Engineer: The target is a putative pterin-4-alpha-carbinolamine dehydratase from Halorhodospira halophila: MSLTDKTCVPCQGGVAPMDRQQAEQMLVQVPEWSLDTDARMIYRRFKFRNFIDALSFVNRVTEVAEAEDHHPDILLGYGYAEVRIQTHKIEGLHENDFILAAKVDALGA

The starting binder is an antibody Fv: VH: QVQLQESGPGLVKPSETLSLTCTVSGFSVSRSDWHWVRQAPGKGLEWLGVIESNGRTYYNTPFTSRLTISVDTSKNQFSLKLSSVTAADTAVYYCARESNTSLKHWGQGTLVTVSS VL: EIVLTQSPDFQSVTPKEKVTITCRASQSIVNFLHWYQQKPDQSPKLLIKHASTLESGIPSRFSGSGSGTDFTLTINSLEAEDAATYYCQQSISLLETFGQGTKLEIK

The two are predicted to dock like this:
């Protein structure tokens, strides 16, 4: 069952975040994404010709995030957008983060 | 797992067209942005251009009139053509795959010498 | 064109020392700055992306810092295998550029 076939689920308090090894295994399914230094967040930068195309992409990400009830941080600049995904409740990474990442990747296809 | 391999003639005569192919394995050529970078003997890296997954190209300013980068999805390859070459075009040519806005995978490089 | 100027051009270094290489951009590149290592007769190898994110499989003695126009690559406790030429590269512009390179030699 691919990540895009899954749906984000509410993350219960007290769940331990993934460690680096677990996150690296999940990254195999979303290989264009990178871990931050502390392995608490995954991120991907997308390039565009101009600000309007980047904003349009951000709006499409917003629709996916609302549907999953799981929300990234997004940095928008001229010709780029960076999508940053983590599970704030557990201060780290959960399967939901990778599900959302896979669905964001599907937008660029 | 992603591997890139440059191929083409190692010797090209002045005024002719330098033509190289990068063969990609372990990844679809249609799903990434692909770069050409060169390095003259004893010199630094020089970015030549990119072809994006949507087919759009951007070329470094000195090469805009001479450089063509293209993709062949049926062979999972992308190519470089540089017309009207001179001795100044003698270099090792690298192909590279962009991931998350950096050049993550590189070919081994191929030396092209422009000489009569 | 965004010009990247590295310093120094060349440095002779002793194993186990801390080595610092700088890259200055002619205009802000935010953190679209990447570091590559190239050993003789080899392809460049990505070390650090986005100024400070260490690429998988790269030893932790390598680190990067900076944003805007001023960036630093640091090698904590240099090893002999780190003798190589190091390049910074910006990817904020559609026309990407490399720095001129910094060559590190042992001793």
């Amino acid at each position: 069952m691919s990540l895009t076939d899954k749906t984000c689920v509410p993350c219960q308090g007290g769940v331990a975040p993934m460690d680096r090894q677990q996150a690296e295994q999940m990254l195999v399914q979303v290989p264009e994404w990178s871990l931050d230094t502390d392995a608490r967040m995954i991120y991907r930068r997308f390039k565009f010709r101009n600000f309007i195309d980047a904003l349009s992409f951000v709006n499409r990400v917003t629709e996916v995030a609302e549907a999953e009830d799981h929300h990234p941080d997004i940095l928008l600049g001229y010709g780029y957008a960076e999508v940053r995904i983590q599970t704030h409740k557990i201060e780290g990474l959960h399967e939901n983060d990778f599900i959302l990442a896979a669905k964001v990747d599907a937008l660029g296809a | 797992q992603v591997q890139l391999q440059e191929s083409g003639p190692g010797l090209v005569k002045p005024s002719e067209t330098l033509s190289l192919t990068c063969t990609v394995s372990g990844f679809s050529v249609s799903r990434s942005d692909w770069h050409w970078v060169r390095q003259a003997p004893g010199k630094g890296l020089e970015w030549l251009g990119v072809i994006e997954s949507n087919g759009r190209t951007y070329y470094n300013t000195p090469f805009t009139s001479r450089l063509t980068i293209s993709v062949d999805t049926s062979k999972n390859q992308f190519s470089l053509k540089l017309s009207s070459v001179t001795a100044a075009d003698t270099a090792v040519y690298y192909c590279a795959r962009e991931s998350n806005t950096s050049l993550k995978h590189w070919g081994q490089g191929t030396l092209v010498t422009v000489s009569s | 064109e965004i010009v990247l100027t590295q310093s120094p051009d060349f440095q002779s270094v002793t194993p186990k020392e801390k080595v610092t290489i700088t890259c200055r951009a002619s205009q802000s590149i935010v953190n679209f700055l990447h570091w590559y290592q190239q050993k003789p007769d080899q392809s460049p190898k990505l070390l650090i992306k986005h100024a400070s994110t260490l690429e998988s499989g790269i030893p932790s003695r390598f680190s990067g810092s900076g944003s805007g126009t001023d960036f630093t690559l640091t090698i904590n406790s240099l090893e002999a295998e780190d003798a190589a030429t190091y390049y910074c590269q910006q990817s904020i512009s559609l026309l990407e550029t490399f720095g001129q390179g910094t060559k590190l030699e042992i001793k």

How does it sit?

Analyst: The structures and the effect of each swap are inferred from computed models of the interface, not measured. Numbering is sequential along each chain. Binder residues are marked HC (heavy chain) or LC (light chain), and unmarked residues are the target's.

The Fv lies across several strands and their adjoining loops. In CDR-H3, HC R97 forms a salt bridge with E32, and HC N100 hydrogen-bonds to S34 and the backbone of Y43 and R45. LC F32 and LC H50 rest against R45, while HC E98 and LC E96 pair with K47.

Engineer: What does the first trial, HC S99R, do?

Analyst: This CDR-H3 serine hydrogen-bonds to E32. With arginine, predicted binding is about the same, so the start remains the parent sequence. Arginine lies against E32 and bonds to S34, but LC K49 loses its own S34 bond, suggesting an even trade.

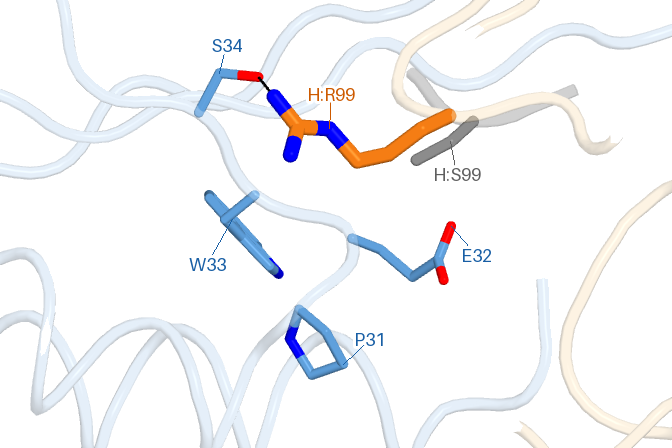
HC S99R beside target P31 to S34, with the old side chain gray, the new one orange and target residues blue. The close-ups each come from a single predicted structure, whose polar contacts are dashed; the text counts only contacts that most of the models share.

Engineer: And HC S99Q with LC F32W?

Analyst: The serine bonds to E32, and the CDR-L1 phenylalanine touches R45 and Y80. The modelled interface improves, and both swaps enter the parent sequence. Glutamine hydrogen-bonds to S34 and the backbone of P31, E32 and W33, while tryptophan also reaches K47, which loses its salt bridge to HC E98. This trial alone cannot divide the credit.

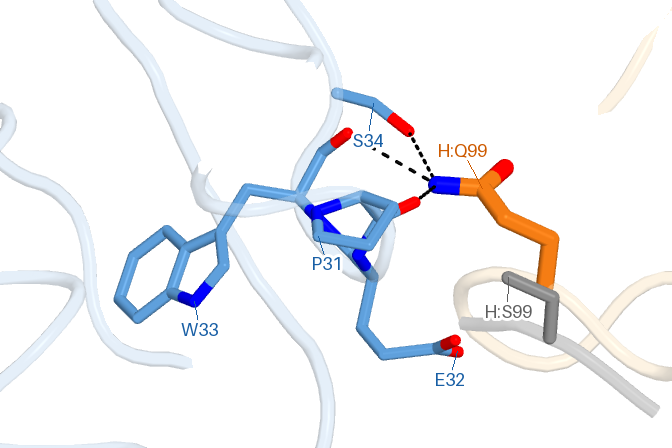
HC S99Q with target P31, E32, W33 and S34.

Engineer: What about LC W32M?

Analyst: Tryptophan covers R45, K47 and Y80. Methionine is predicted to bind worse. It touches only R45, and LC backbone bonds to K47 disappear, so a flat ring probably suits this patch better than a flexible chain.

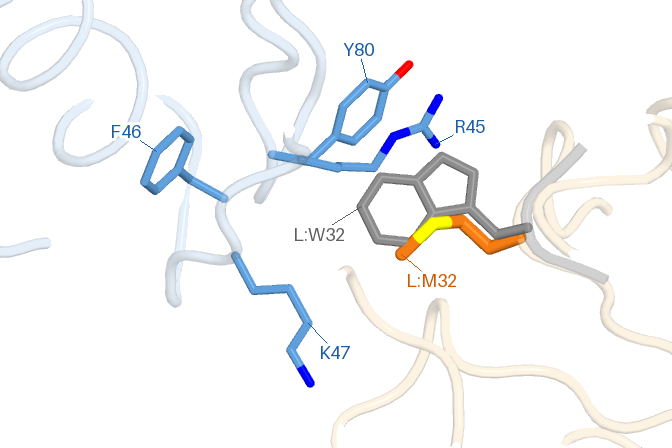
LC W32M with target R45, K47 and Y80.

Engineer: And LC W32F?

Analyst: Replacing that same ring with phenylalanine leaves predicted binding essentially level, so tryptophan stays. Phenylalanine still meets R45 and Y80. Since this variant differs from the start only by HC S99Q, glutamine appears to account for most of the earlier gain.

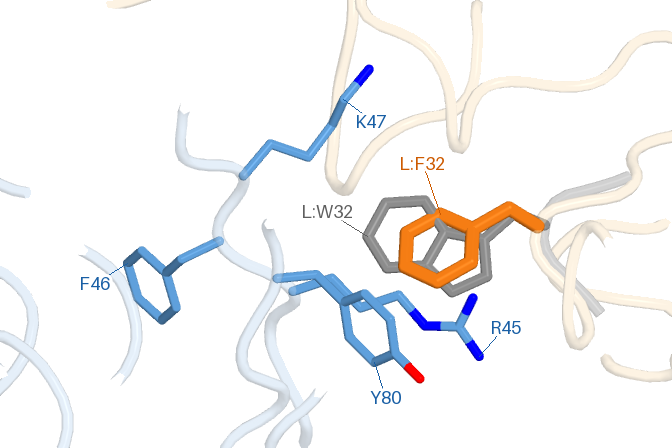
LC W32F with target R45, K47 and Y80.

Engineer: How do HC R31N, HC S53Y and LC E96Y fare together?

Analyst: HC R31 grazes E32, HC S53 has no lasting contact, and LC E96 pairs with K47. The combination slightly underperforms in silico. HC N31 still only brushes E32, HC Y53 reaches A109, and LC Y96 hydrogen-bonds to K47. Losing the salt bridge may be the cost, though no swap is isolated.

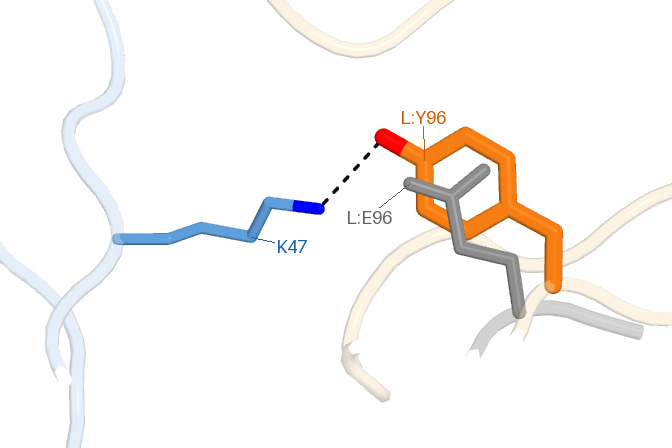
LC E96Y with target K47.

Engineer: What happens with HC Q99K?

Analyst: Glutamine bonds to S34 and the backbone from P31 to W33. With lysine, the modelled interface deteriorates. The P31 and W33 bonds survive, but those to E32 and S34 go. An amide both donates and accepts hydrogen bonds, which seems more useful here than a positive charge near E32.

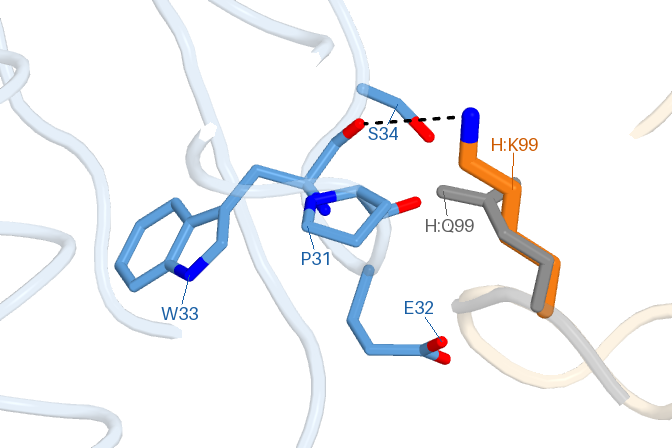
HC Q99K with target P31 to S34.

Engineer: And HC E98N, HC N100I and LC W32Q?

Analyst: HC E98 only skims E32, but HC N100 bonds to S34, Y43 and R45, and LC W32 spans R45, K47 and Y80. This design is predicted to bind far more weakly. Its placement is too uncertain to assign contacts. Isoleucine cannot make asparagine's side-chain bonds and glutamine lacks a ring, so both may contribute.

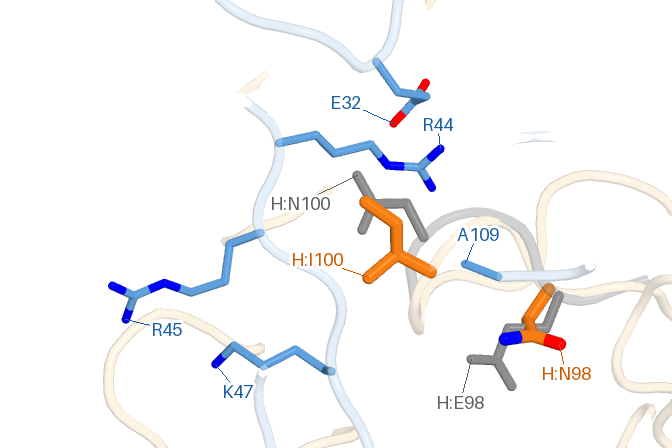
HC N100I and HC E98N, with the old binder laid onto the new pose, and target E32, R44, R45, K47 and A109.

Engineer: What does LC N31D do?

Analyst: This CDR-L1 asparagine hydrogen-bonds to R45. Aspartate is predicted to bind more tightly and joins the parent sequence. The contact becomes a salt bridge with no other contact changing, so the likely benefit is a complementary charge in nearly the same shape.

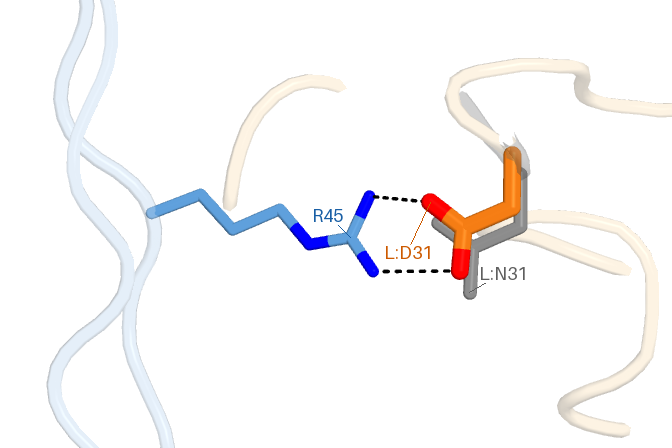
LC N31D with target R45.

Engineer: How about HC T101I?

Analyst: The CDR-H3 threonine leans on R45. Isoleucine underperforms in silico. It touches both R45 and K47, so the contacts don't explain the decline.

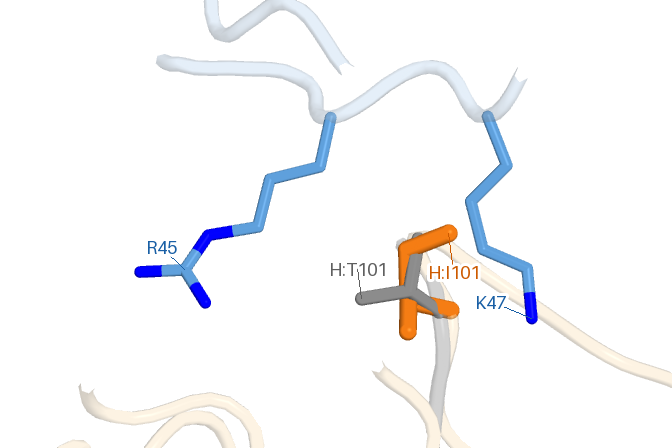
HC T101I with target R45 and K47.

Engineer: And LC E96D?

Analyst: This CDR-L3 glutamate forms a salt bridge with K47. The modelled interface holds steady, and the parent sequence keeps glutamate. Aspartate makes the same bridge, suggesting that charge matters more than length.

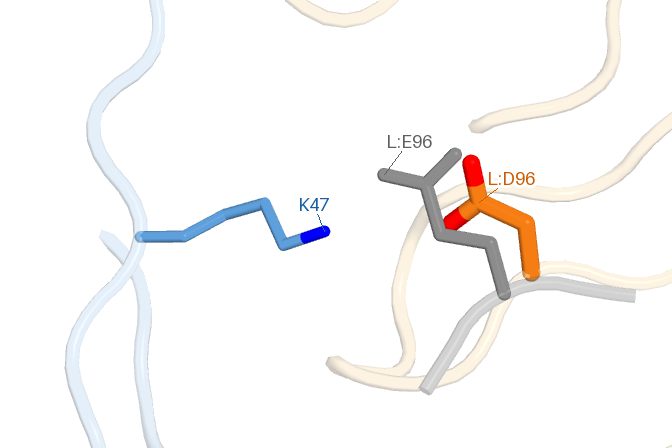
LC E96D with target K47.

Engineer: What comes of HC Q99E?

Analyst: Glutamine bonds along P31 to S34. The variant is predicted to bind more weakly. Glutamate rests against P31 and E32 without those bonds, probably because it cannot donate to backbone carbonyls and is repelled by E32.

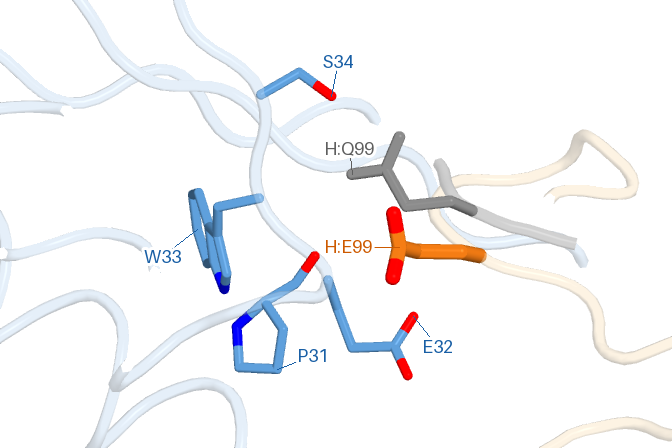
HC Q99E with target P31 to S34.

Engineer: And LC W32Y?

Analyst: Tryptophan lies over R45, K47 and Y80. Tyrosine performs about equally in silico and is not adopted. Like phenylalanine, it retains R45 and Y80, which supports a general preference for an aromatic ring.

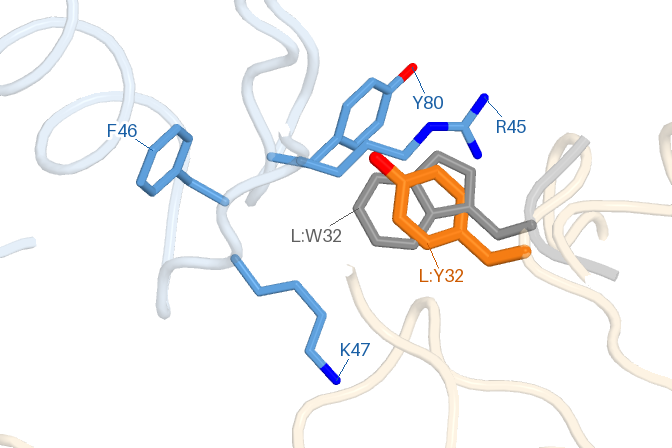
LC W32Y with target R45, K47 and Y80.

Engineer: What about LC T53W?

Analyst: In the parent sequence, this CDR-L2 threonine hardly reaches L35 and Y43. The swap makes the modelled interface deteriorate. Tryptophan contacts D36, M41, Y43 and R84, but LC K49 loses its bond to S34. The added bulk may unsettle its neighbours.

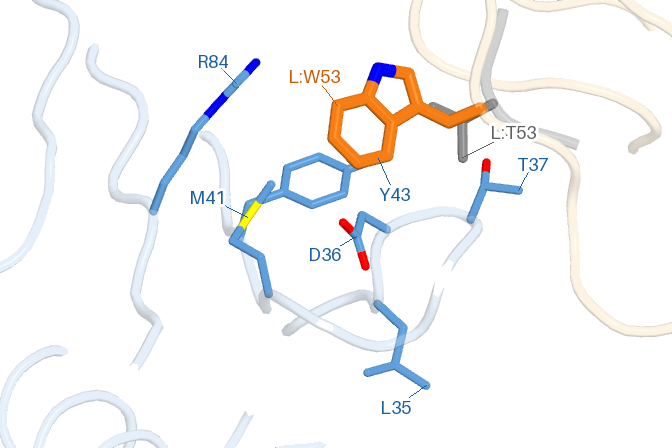
LC T53W with target D36, M41, Y43 and R84.

Engineer: How does LC W32F do with LC L95P?

Analyst: Tryptophan touches R45, K47 and Y80, while the CDR-L3 leucine makes no consistent contact. The pair is predicted to bind worse. Phenylalanine keeps R45 and Y80 and proline stays clear of the target, but the backbone bonds from LC S91 and LC S93 to K47 vanish. Since LC W32F alone is neutral in an earlier trial, proline may be distorting the loop.

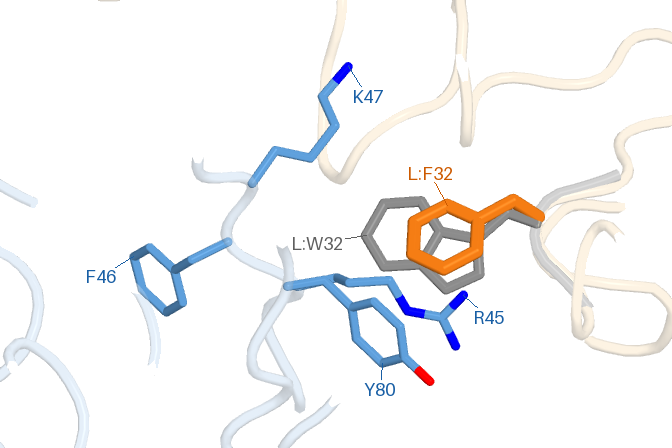
LC W32F with target R45, F46, K47 and Y80.

Engineer: And HC R56N, LC T53L and LC S93T?

Analyst: HC R56, in CDR-H2, sits near the similarly charged R49, LC T53 brushes L35 and Y43, and the LC S93 backbone bonds to K47. This combination outperforms in silico and becomes the parent sequence. HC N56 has no stable contact, LC L53 settles against D36, T37 and Y43, and LC T93 keeps the backbone bond. Less repulsion and added packing are both plausible, but neither is tested alone.

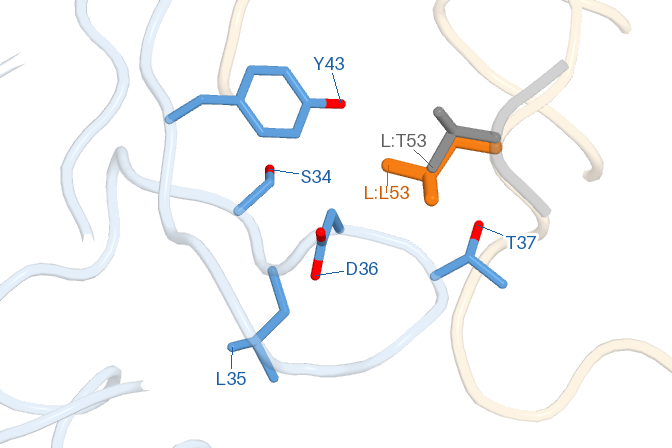
LC T53L with target D36, T37 and Y43.

Engineer: What about LC W32M with LC L94K?

Analyst: Tryptophan covers R45, K47 and Y80, and the CDR-L3 leucine lies against K47 and R49. The modelled interface deteriorates sharply. Methionine again touches only R45, while lysine contacts K47 and F48 and bonds to the K47 backbone. Methionine is already unfavorable alone, and a positive charge beside this basic stretch may compound the loss.

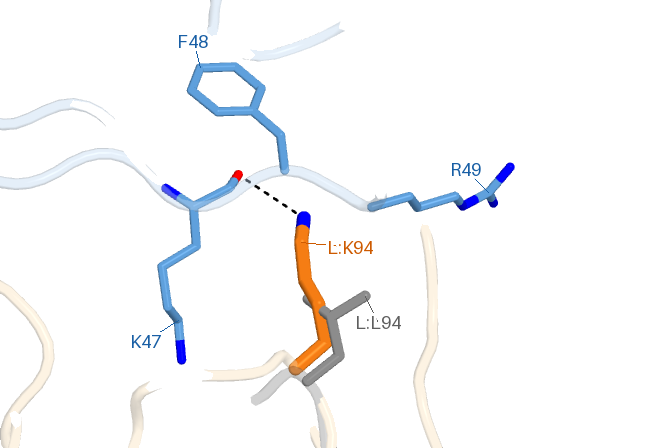
LC L94K with target K47, F48 and R49.

Engineer: And HC Q99G, HC N100S and LC I92L?

Analyst: The HC amides bond to S34 and the target backbone, and LC I92, in CDR-L3, touches Y80. The variant is predicted to bind far worse. No reliable pose emerges. Losing the amides is a likely cause, though the swaps cannot be separated.

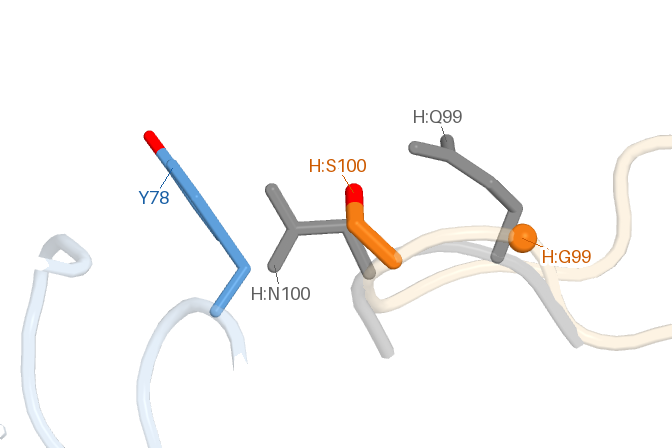
HC N100S and HC Q99G, with the old binder laid onto the new pose, and target Y78.

Engineer: Which design is best overall?

Analyst: The one carrying HC R56N, HC S99Q, LC N31D, LC F32W, LC T53L and LC S93T. It is predicted to bind far better than the start, with a confidently modelled interface.

Its sequence is: VH: QVQLQESGPGLVKPSETLSLTCTVSGFSVSRSDWHWVRQAPGKGLEWLGVIESNGNTYYNTPFTSRLTISVDTSKNQFSLKLSSVTAADTAVYYCAREQNTSLKHWGQGTLVTVSS VL: EIVLTQSPDFQSVTPKEKVTITCRASQSIVDWLHWYQQKPDQSPKLLIKHASLLESGIPSRFSGSGSGTDFTLTINSLEAEDAATYYCQQSITLLETFGQGTKLEIK

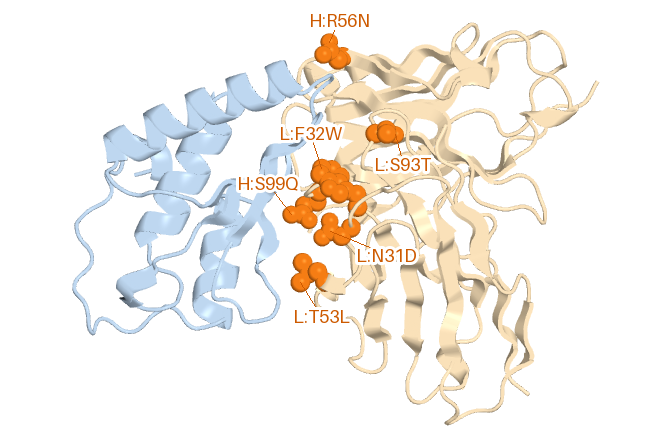
The final complex, with the target pale blue, the binder pale orange and side chains that differ from the start as orange spheres.

Engineer: So what does this target want from a binder?

Analyst: The predictions favor neutral amides in CDR-H3 that bond to S34 and the target backbone. HC Q99 has the clearest support, while HC N100 is only ever changed alongside other residues. They also favor acids facing the basic strand, with LC D31 at R45 and either LC E96 or LC D96 at K47. LC position 32 suits an aromatic ring spanning R45 and Y80, whether tryptophan, phenylalanine or tyrosine. HC R97 pairs with E32 but is never varied, and leucine at LC 53 and a neutral HC 56 are supported only in combination.

The models disfavor lysine or glutamate in place of HC Q99, methionine at LC 32, tryptophan at LC 53 and isoleucine at HC 101. Less certainly, they argue against proline at LC 95 and positive charge near K47 and R49.